The target is the ferrous iron transporter FeoA-like domain-containing protein from Austwickia, possibly a single domain of it.

Target sequence: MPCSKTPLPLAEMPLGVSHTLDSVTVVDGPRRRLSELGLRPGARLTVLRRTAGGGRIVSVDGSRIALDAQITHQLTGYAREATA

Starting nanobody, numbered sequentially along the chain: DVQLVESGGGLVQPGGSLRLSCAASGRTFSGYEMGWFRQAPGKEREFVVAINWRGSTEDAVSLEGRFTISRDNAKNTVYLQINSLRPEDTAVYYCASSRVQLVGADDYSELFDYWGQGTLVTVSS

The predicted pose of the binder on its target:
């Protein structure tokens, strides 16, 4: 299947690789907080580091945001560039 | 750089309420995530609640909304309102600040750069 592009959950994104956020399945208060911080479909993000609880720290719009493990599976995106 | 000093701890009865304060000095904490953690005797420190610079909050799901954080940036102070106190709420409560914003109820203690010395809350049985 050439050309098939599969988004990755944030939990599976490699560190340091810019991604474009595709879907956000988080609901209620956490969704609103993500939107306030710029994590909306179309946002560019980069995973900077993993946390001990299975979460991630991401960079978006110049801000650093820590996401817990559950949320990292509810955000998906595509790599912005074909290179690693 | 930032010094955090908690106050307001003490002995309270079950079902009561208590308001803790955390005063920051050395620099303003505007732009920082502020949070409260606690450590009960014999247990690991656990996340309670956090607030970002715009006033949006996150709390630990297990605490059932009994803990409310607020901030007064003009006074460089963060508050923790604890309602419906239970004996299991007995702990040393720590104020902390972080350069990252938090989303989700997770133990992010490793992400907090500055910590206070703690204030003891004892709920009588």

The structures and changes in binding described here are all predictions, not measurements.

The first variant is A105→K in the binder's CDR3, where the alanine makes a backbone hydrogen bond to D68 in a target loop. Predicted affinity rises, and this variant becomes the template, the design on which further replacements are made. K105 keeps the same bond, while the binder's Y108 loses its contact with target L67. A positive charge near the acidic D68 may help, but no salt bridge appears, so the contacts leave the gain unexplained.

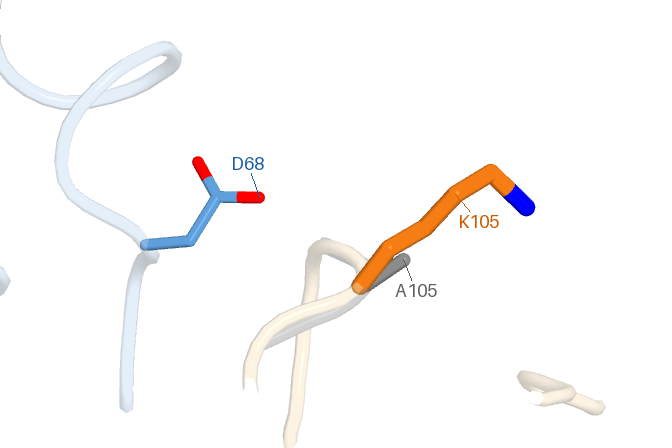
A105→K beside target D68, with the old side chain in gray, the new one in orange and target residues in blue. Only one of the repeated predictions is pictured each time, with dashes for its possible hydrogen bonds; the text follows the consensus of the predictions, so the two can differ.

Y108→I replaces a CDR3 tyrosine that lies against target A66 and D68 and hydrogen-bonds to the D68 backbone. The variant underperforms in silico. Its complex cannot be modelled reliably, so there are no new contacts to read. A compact, branched side chain probably cannot cover the surface that the flat ring does.

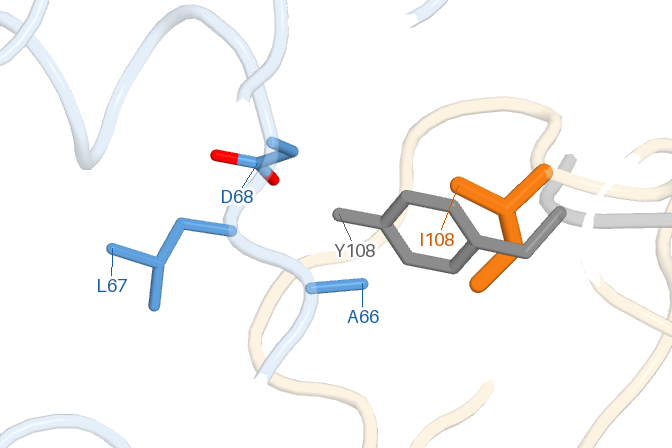
Y108→I with target A66, L67 and D68.

Y108→L puts a different aliphatic residue in place of the same ring, with its contacts to target A66 and D68. This is predicted to weaken binding, and again no dependable arrangement of the two chains emerges. Leucine branches farther from the backbone than isoleucine, so the shared result suggests that hydrophobicity alone is insufficient here. The template keeps Y108.

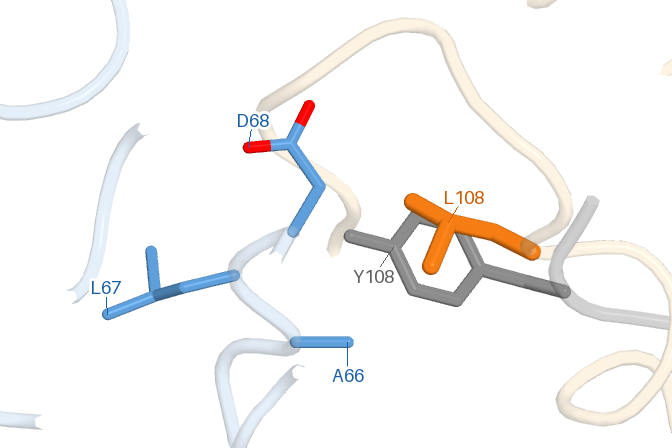
Y108→L with target A66, L67 and D68.

D106→S changes a CDR3 aspartate that rests against target D68. The replacement is computed to be unfavorable, and the binder's placement becomes uncertain. One might expect that separating two acids would help, so the contact does not account for the result. The aspartate may instead support the shape of the loop.

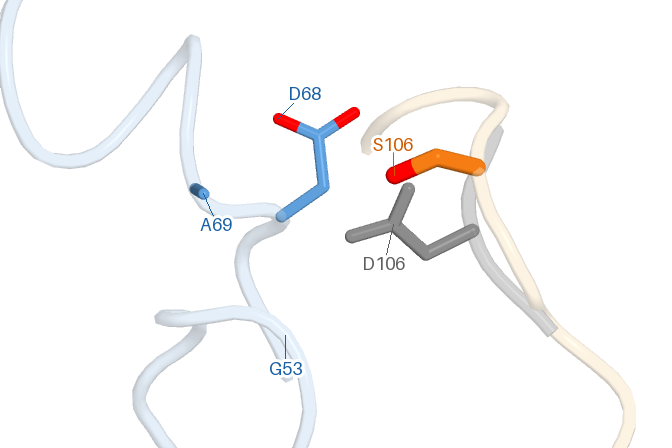
D106→S with target G53, D68 and A69.

In Q101→V, the CDR3 glutamine being replaced touches L37 on a target helix, and its backbone pairs with that of target R64 and A66 like a neighboring β-strand. Predicted affinity falls, with no trustworthy model of the complex. Valine normally suits both a strand and a leucine neighbor, so this position may prefer a polar side chain, or one that does not branch so close to the backbone.

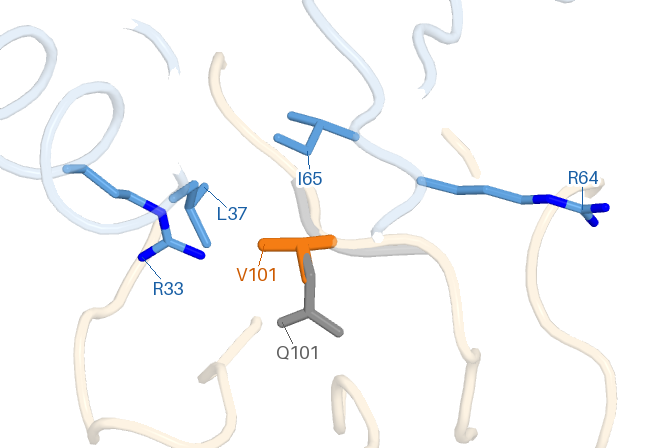
Q101→V with target R33, L37, R64 and I65.

The next variant combines R54→Y in CDR2 with G104→H in CDR3. The binder's R54 lies against the target's helical E36 and hydrogen-bonds to its backbone, while G104 only grazes target D68 and I71. Together they underperform the template in silico, and the binding mode is left undefined. Tyrosine removes a positive charge beside an acid, and histidine adds bulk where the loop may need a glycine. Either could be responsible.

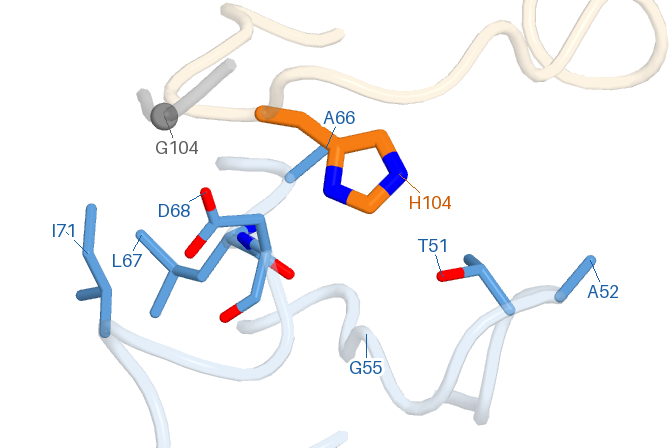
G104→H with target T51, A52, G55, A66, L67, D68 and I71.

V100→L lengthens a CDR3 side chain that sits against target strand residues R64, I65 and A66. The change is predicted to weaken binding. Leucine keeps R64 and reaches target I57, but gives up I65 and A66, and the binder's L111 loses its own contact with I57. The longer side chain seems to trade a close fit along the strand for a spot that a neighbor already fills.

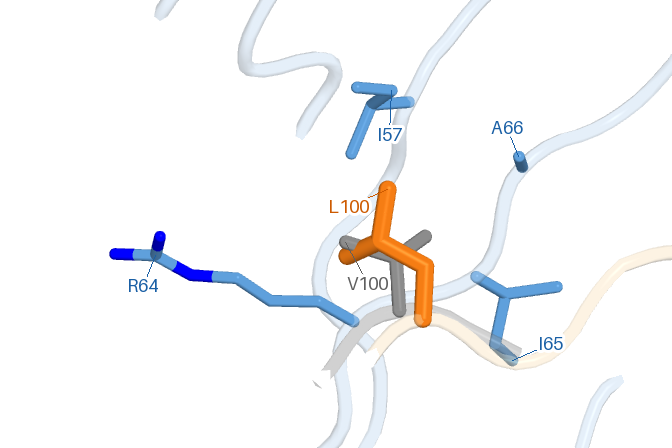
V100→L with target I57, R64, I65 and A66.

Y108→W returns to the tyrosine that covers target A66 and D68 and bonds to the D68 backbone. This variant outperforms the template in silico and takes its place. Tryptophan contacts A66, L67 and D68, although the hydrogen bond is gone and the binder's D106 no longer rests against D68. That bond is evidently dispensable in the model. Taken with isoleucine and leucine, the result suggests that this stretch of the target favors a broad aromatic face.

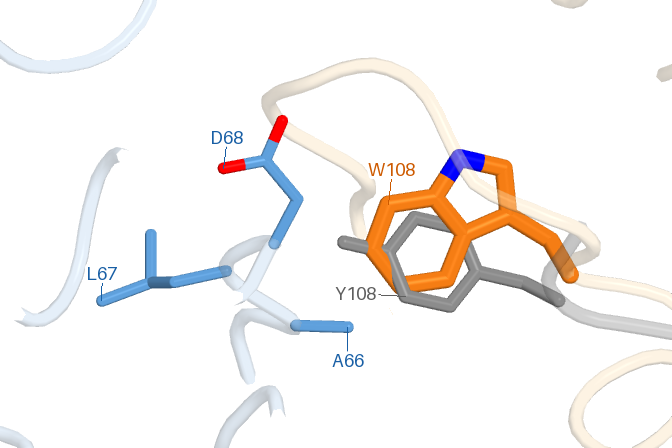
Y108→W with target A66, L67 and D68.

E110→Y replaces a CDR3 glutamate that, in the current template, forms a salt bridge with target R49, touches T51 and hydrogen-bonds to the backbone of A52. Predicted affinity falls sharply, and the complex can no longer be modelled with confidence. A bulky, neutral ring is probably a poor substitute for a carboxylate that can both meet an arginine and accept a backbone hydrogen bond. E110 stays.

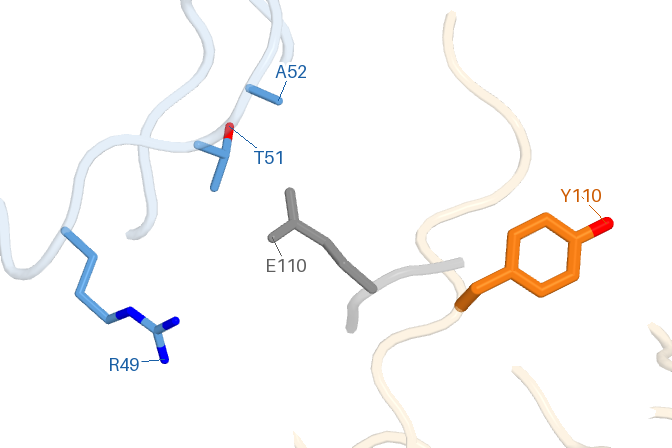
E110→Y with target R49, T51 and A52.

E33→F in CDR1 is then paired with D106→S. The binder's E33 forms a salt bridge with the target's R33, a helix residue, and D106 now only brushes target T51, G53 and D68. The pair is computed to be unfavorable. F33 finds no lasting partner on the target, S106 remains in faint contact with G53 and D68, and the binder's S56 loses a hydrogen bond to R33. Losing the salt bridge is a plausible cause, but D106→S was unfavorable alone on an earlier template, so the cost cannot be assigned to either replacement.

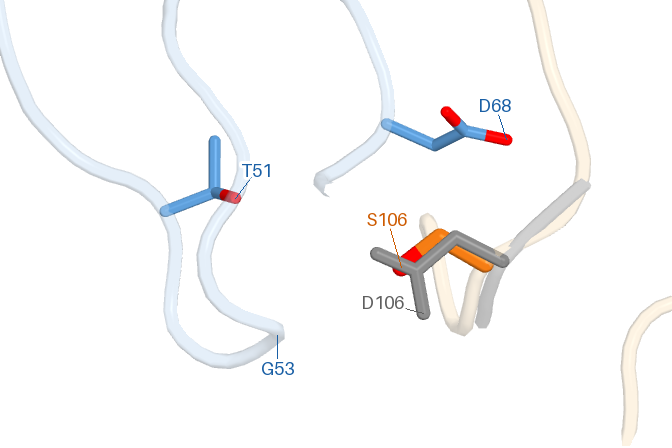
D106→S with target T51, G53 and D68.

L102→I swaps isomers at a CDR3 position that holds target R33 through a backbone hydrogen bond. The swap is predicted to strengthen binding and is carried into the template. I102 makes the same bond and adds no contact, so the interface offers no direct explanation. A β-branched residue may help hold this part of CDR3 in an extended conformation.

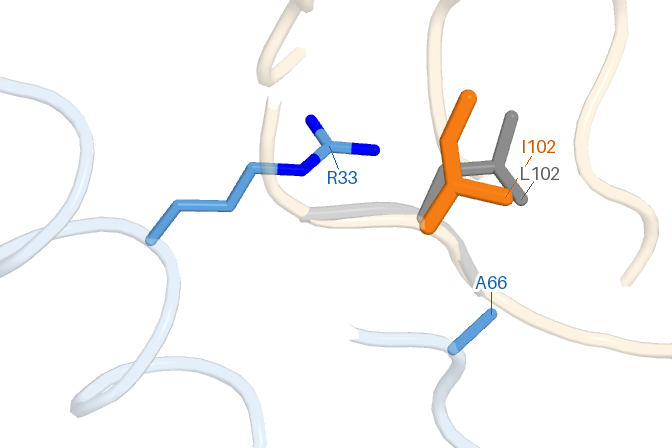
L102→I with target R33 and A66.

Q101→D and L111→I come together, both in CDR3. The glutamine touches target L37 and pairs its backbone with R64 and A66, and the leucine lies against I57 on a target strand. Predicted affinity rises, and both replacements join the template. D101 preserves the glutamine's contacts, while I111 keeps I57 and adds A66. The wider hydrophobic contact may help, as may an acid near target R64, though no salt bridge is seen there. This variant alone cannot separate the two.

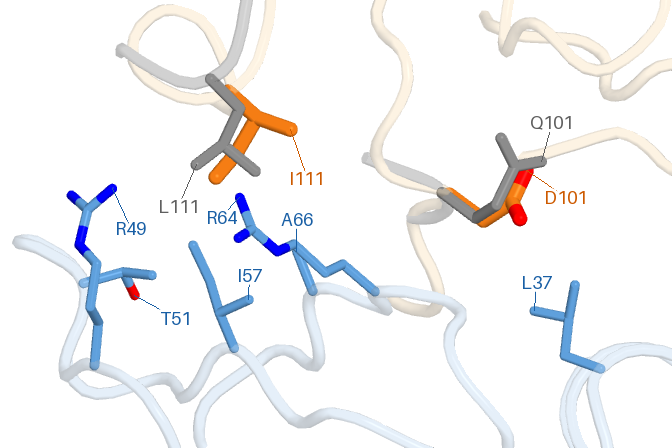
Q101→D and L111→I with target L37, R49, T51, I57, R64 and A66.

E33→Y, made on its own, replaces the CDR1 glutamate that forms the salt bridge with target R33. It underperforms in silico by a wide margin. Like phenylalanine, tyrosine makes no persistent contact with the target. In CDR2, the binder's N52 also loses its contact with R33, and S56 loses its hydrogen bonds to that residue. The glutamate probably holds the arginine where these neighbors can reach it, which neither aromatic residue seems able to do.

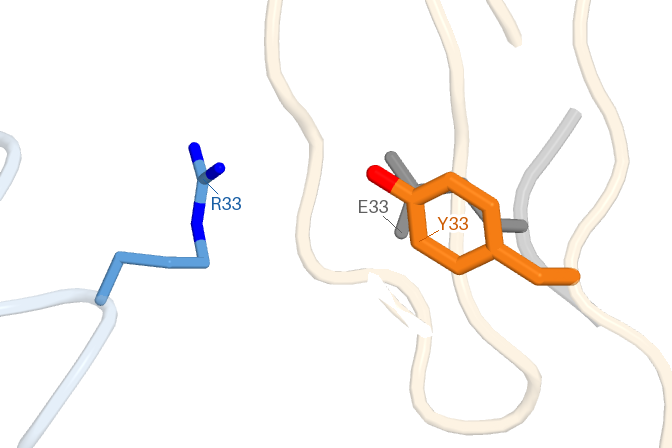
The binder's E33→Y with target R33.

I111→L restores leucine where the binder's isoleucine touches target I57 and A66, leaving D101 in place. The reversal is computed to be unfavorable, so I111 stays. Leucine retains only I57, which suggests that isoleucine's shape lets it span both residues. This isolates a predicted benefit from I111 in the earlier pair, while the effect of D101 by itself remains unknown.

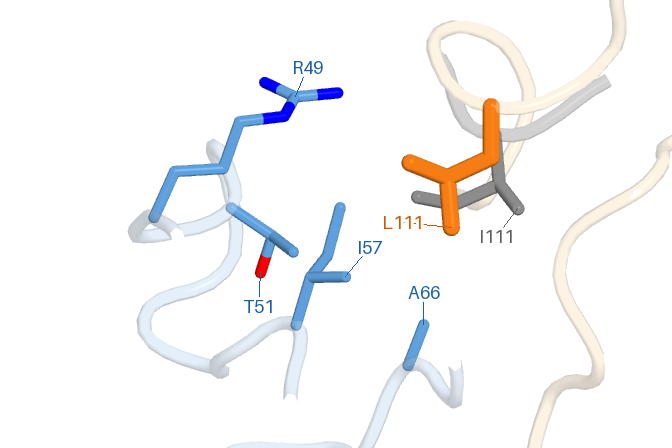
I111→L with target R49, T51, I57 and A66.

V100→F puts a ring in place of the valine lying along target R64, I65 and A66. Predicted affinity falls. Phenylalanine behaves much as leucine did, touching I57 and R64 while leaving I65 and A66, and the binder's N52 loses contact with target R33. Both larger residues point to a site that suits a small side chain held close to the strand.

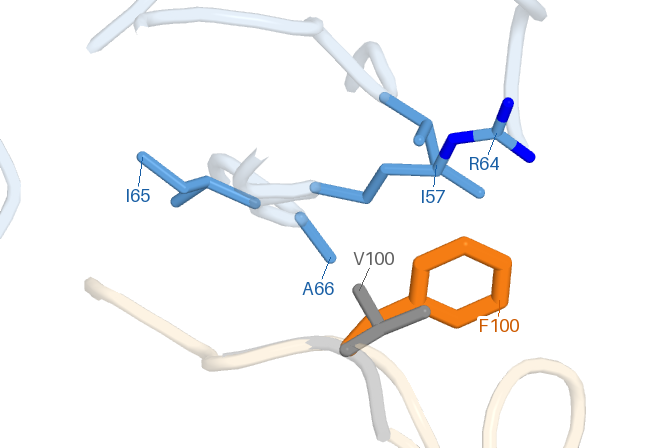
V100→F with target I57, R64, I65 and A66.

I102→L puts leucine back at the binder position whose backbone bonds to target R33. This is predicted to weaken binding, and the template keeps I102. Leucine now only skims R33 and A66, and a regained salt bridge between the binder's E110 and target R49 does not make up the difference. Since leucine made the backbone bond in earlier templates, isoleucine's advantage may lie in steadying the loop more than in that bond itself.

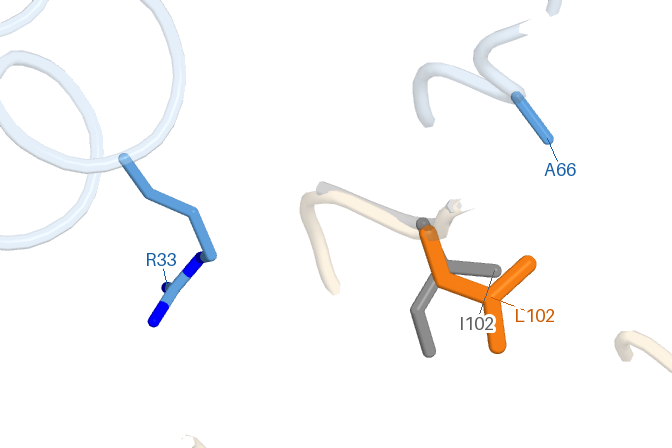
I102→L with target R33 and A66.

The best design carries Q101→D, L102→I, A105→K, Y108→W and L111→I, all in CDR3. It far outperforms the starting nanobody in silico, and its interface is modelled with confidence.

Final sequence: DVQLVESGGGLVQPGGSLRLSCAASGRTFSGYEMGWFRQAPGKEREFVVAINWRGSTEDAVSLEGRFTISRDNAKNTVYLQINSLRPEDTAVYYCASSRVDIVGKDDWSEIFDYWGQGTLVTVSS

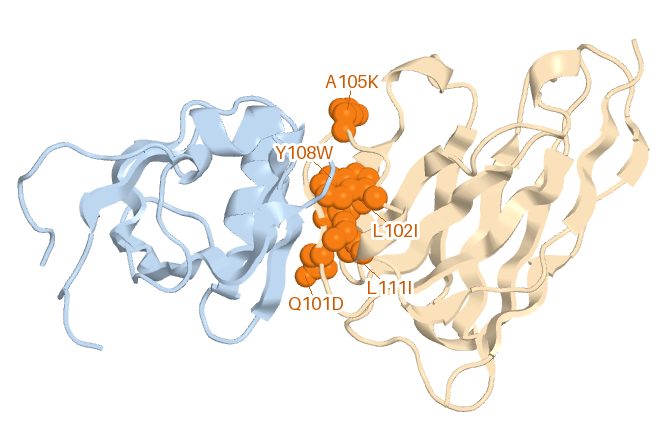
The whole final complex, with the target in pale blue, the binder in pale orange and side chains that differ from the start as orange spheres.

For this target, the predictions favor a CDR3 that runs along the segment from R64 to D68 and pairs with its backbone through binder positions 101 and 103. V103, never varied, also nestles against target R33, L34, L67 and I71. Around that pairing, the preferred binder side chains are a small valine at 100, isoleucine at 102 and 111, and a broad aromatic, best tryptophan, at 108. Position 101 accepts the polar glutamine or aspartate, and lysine is preferred to alanine at 105.

Two binder glutamates are worth keeping. E33 meets target R33, which is also held by the binder's N52, S56 and E58. E110 sits against target T51 and the A52 backbone, and reaches R49 in some models. The predictions argue most strongly against tyrosine at either position. They also disfavor larger residues at 100, valine at 101, serine at 106, leucine or isoleucine at 108, leucine at 102 or 111, and the combination of R54→Y with G104→H.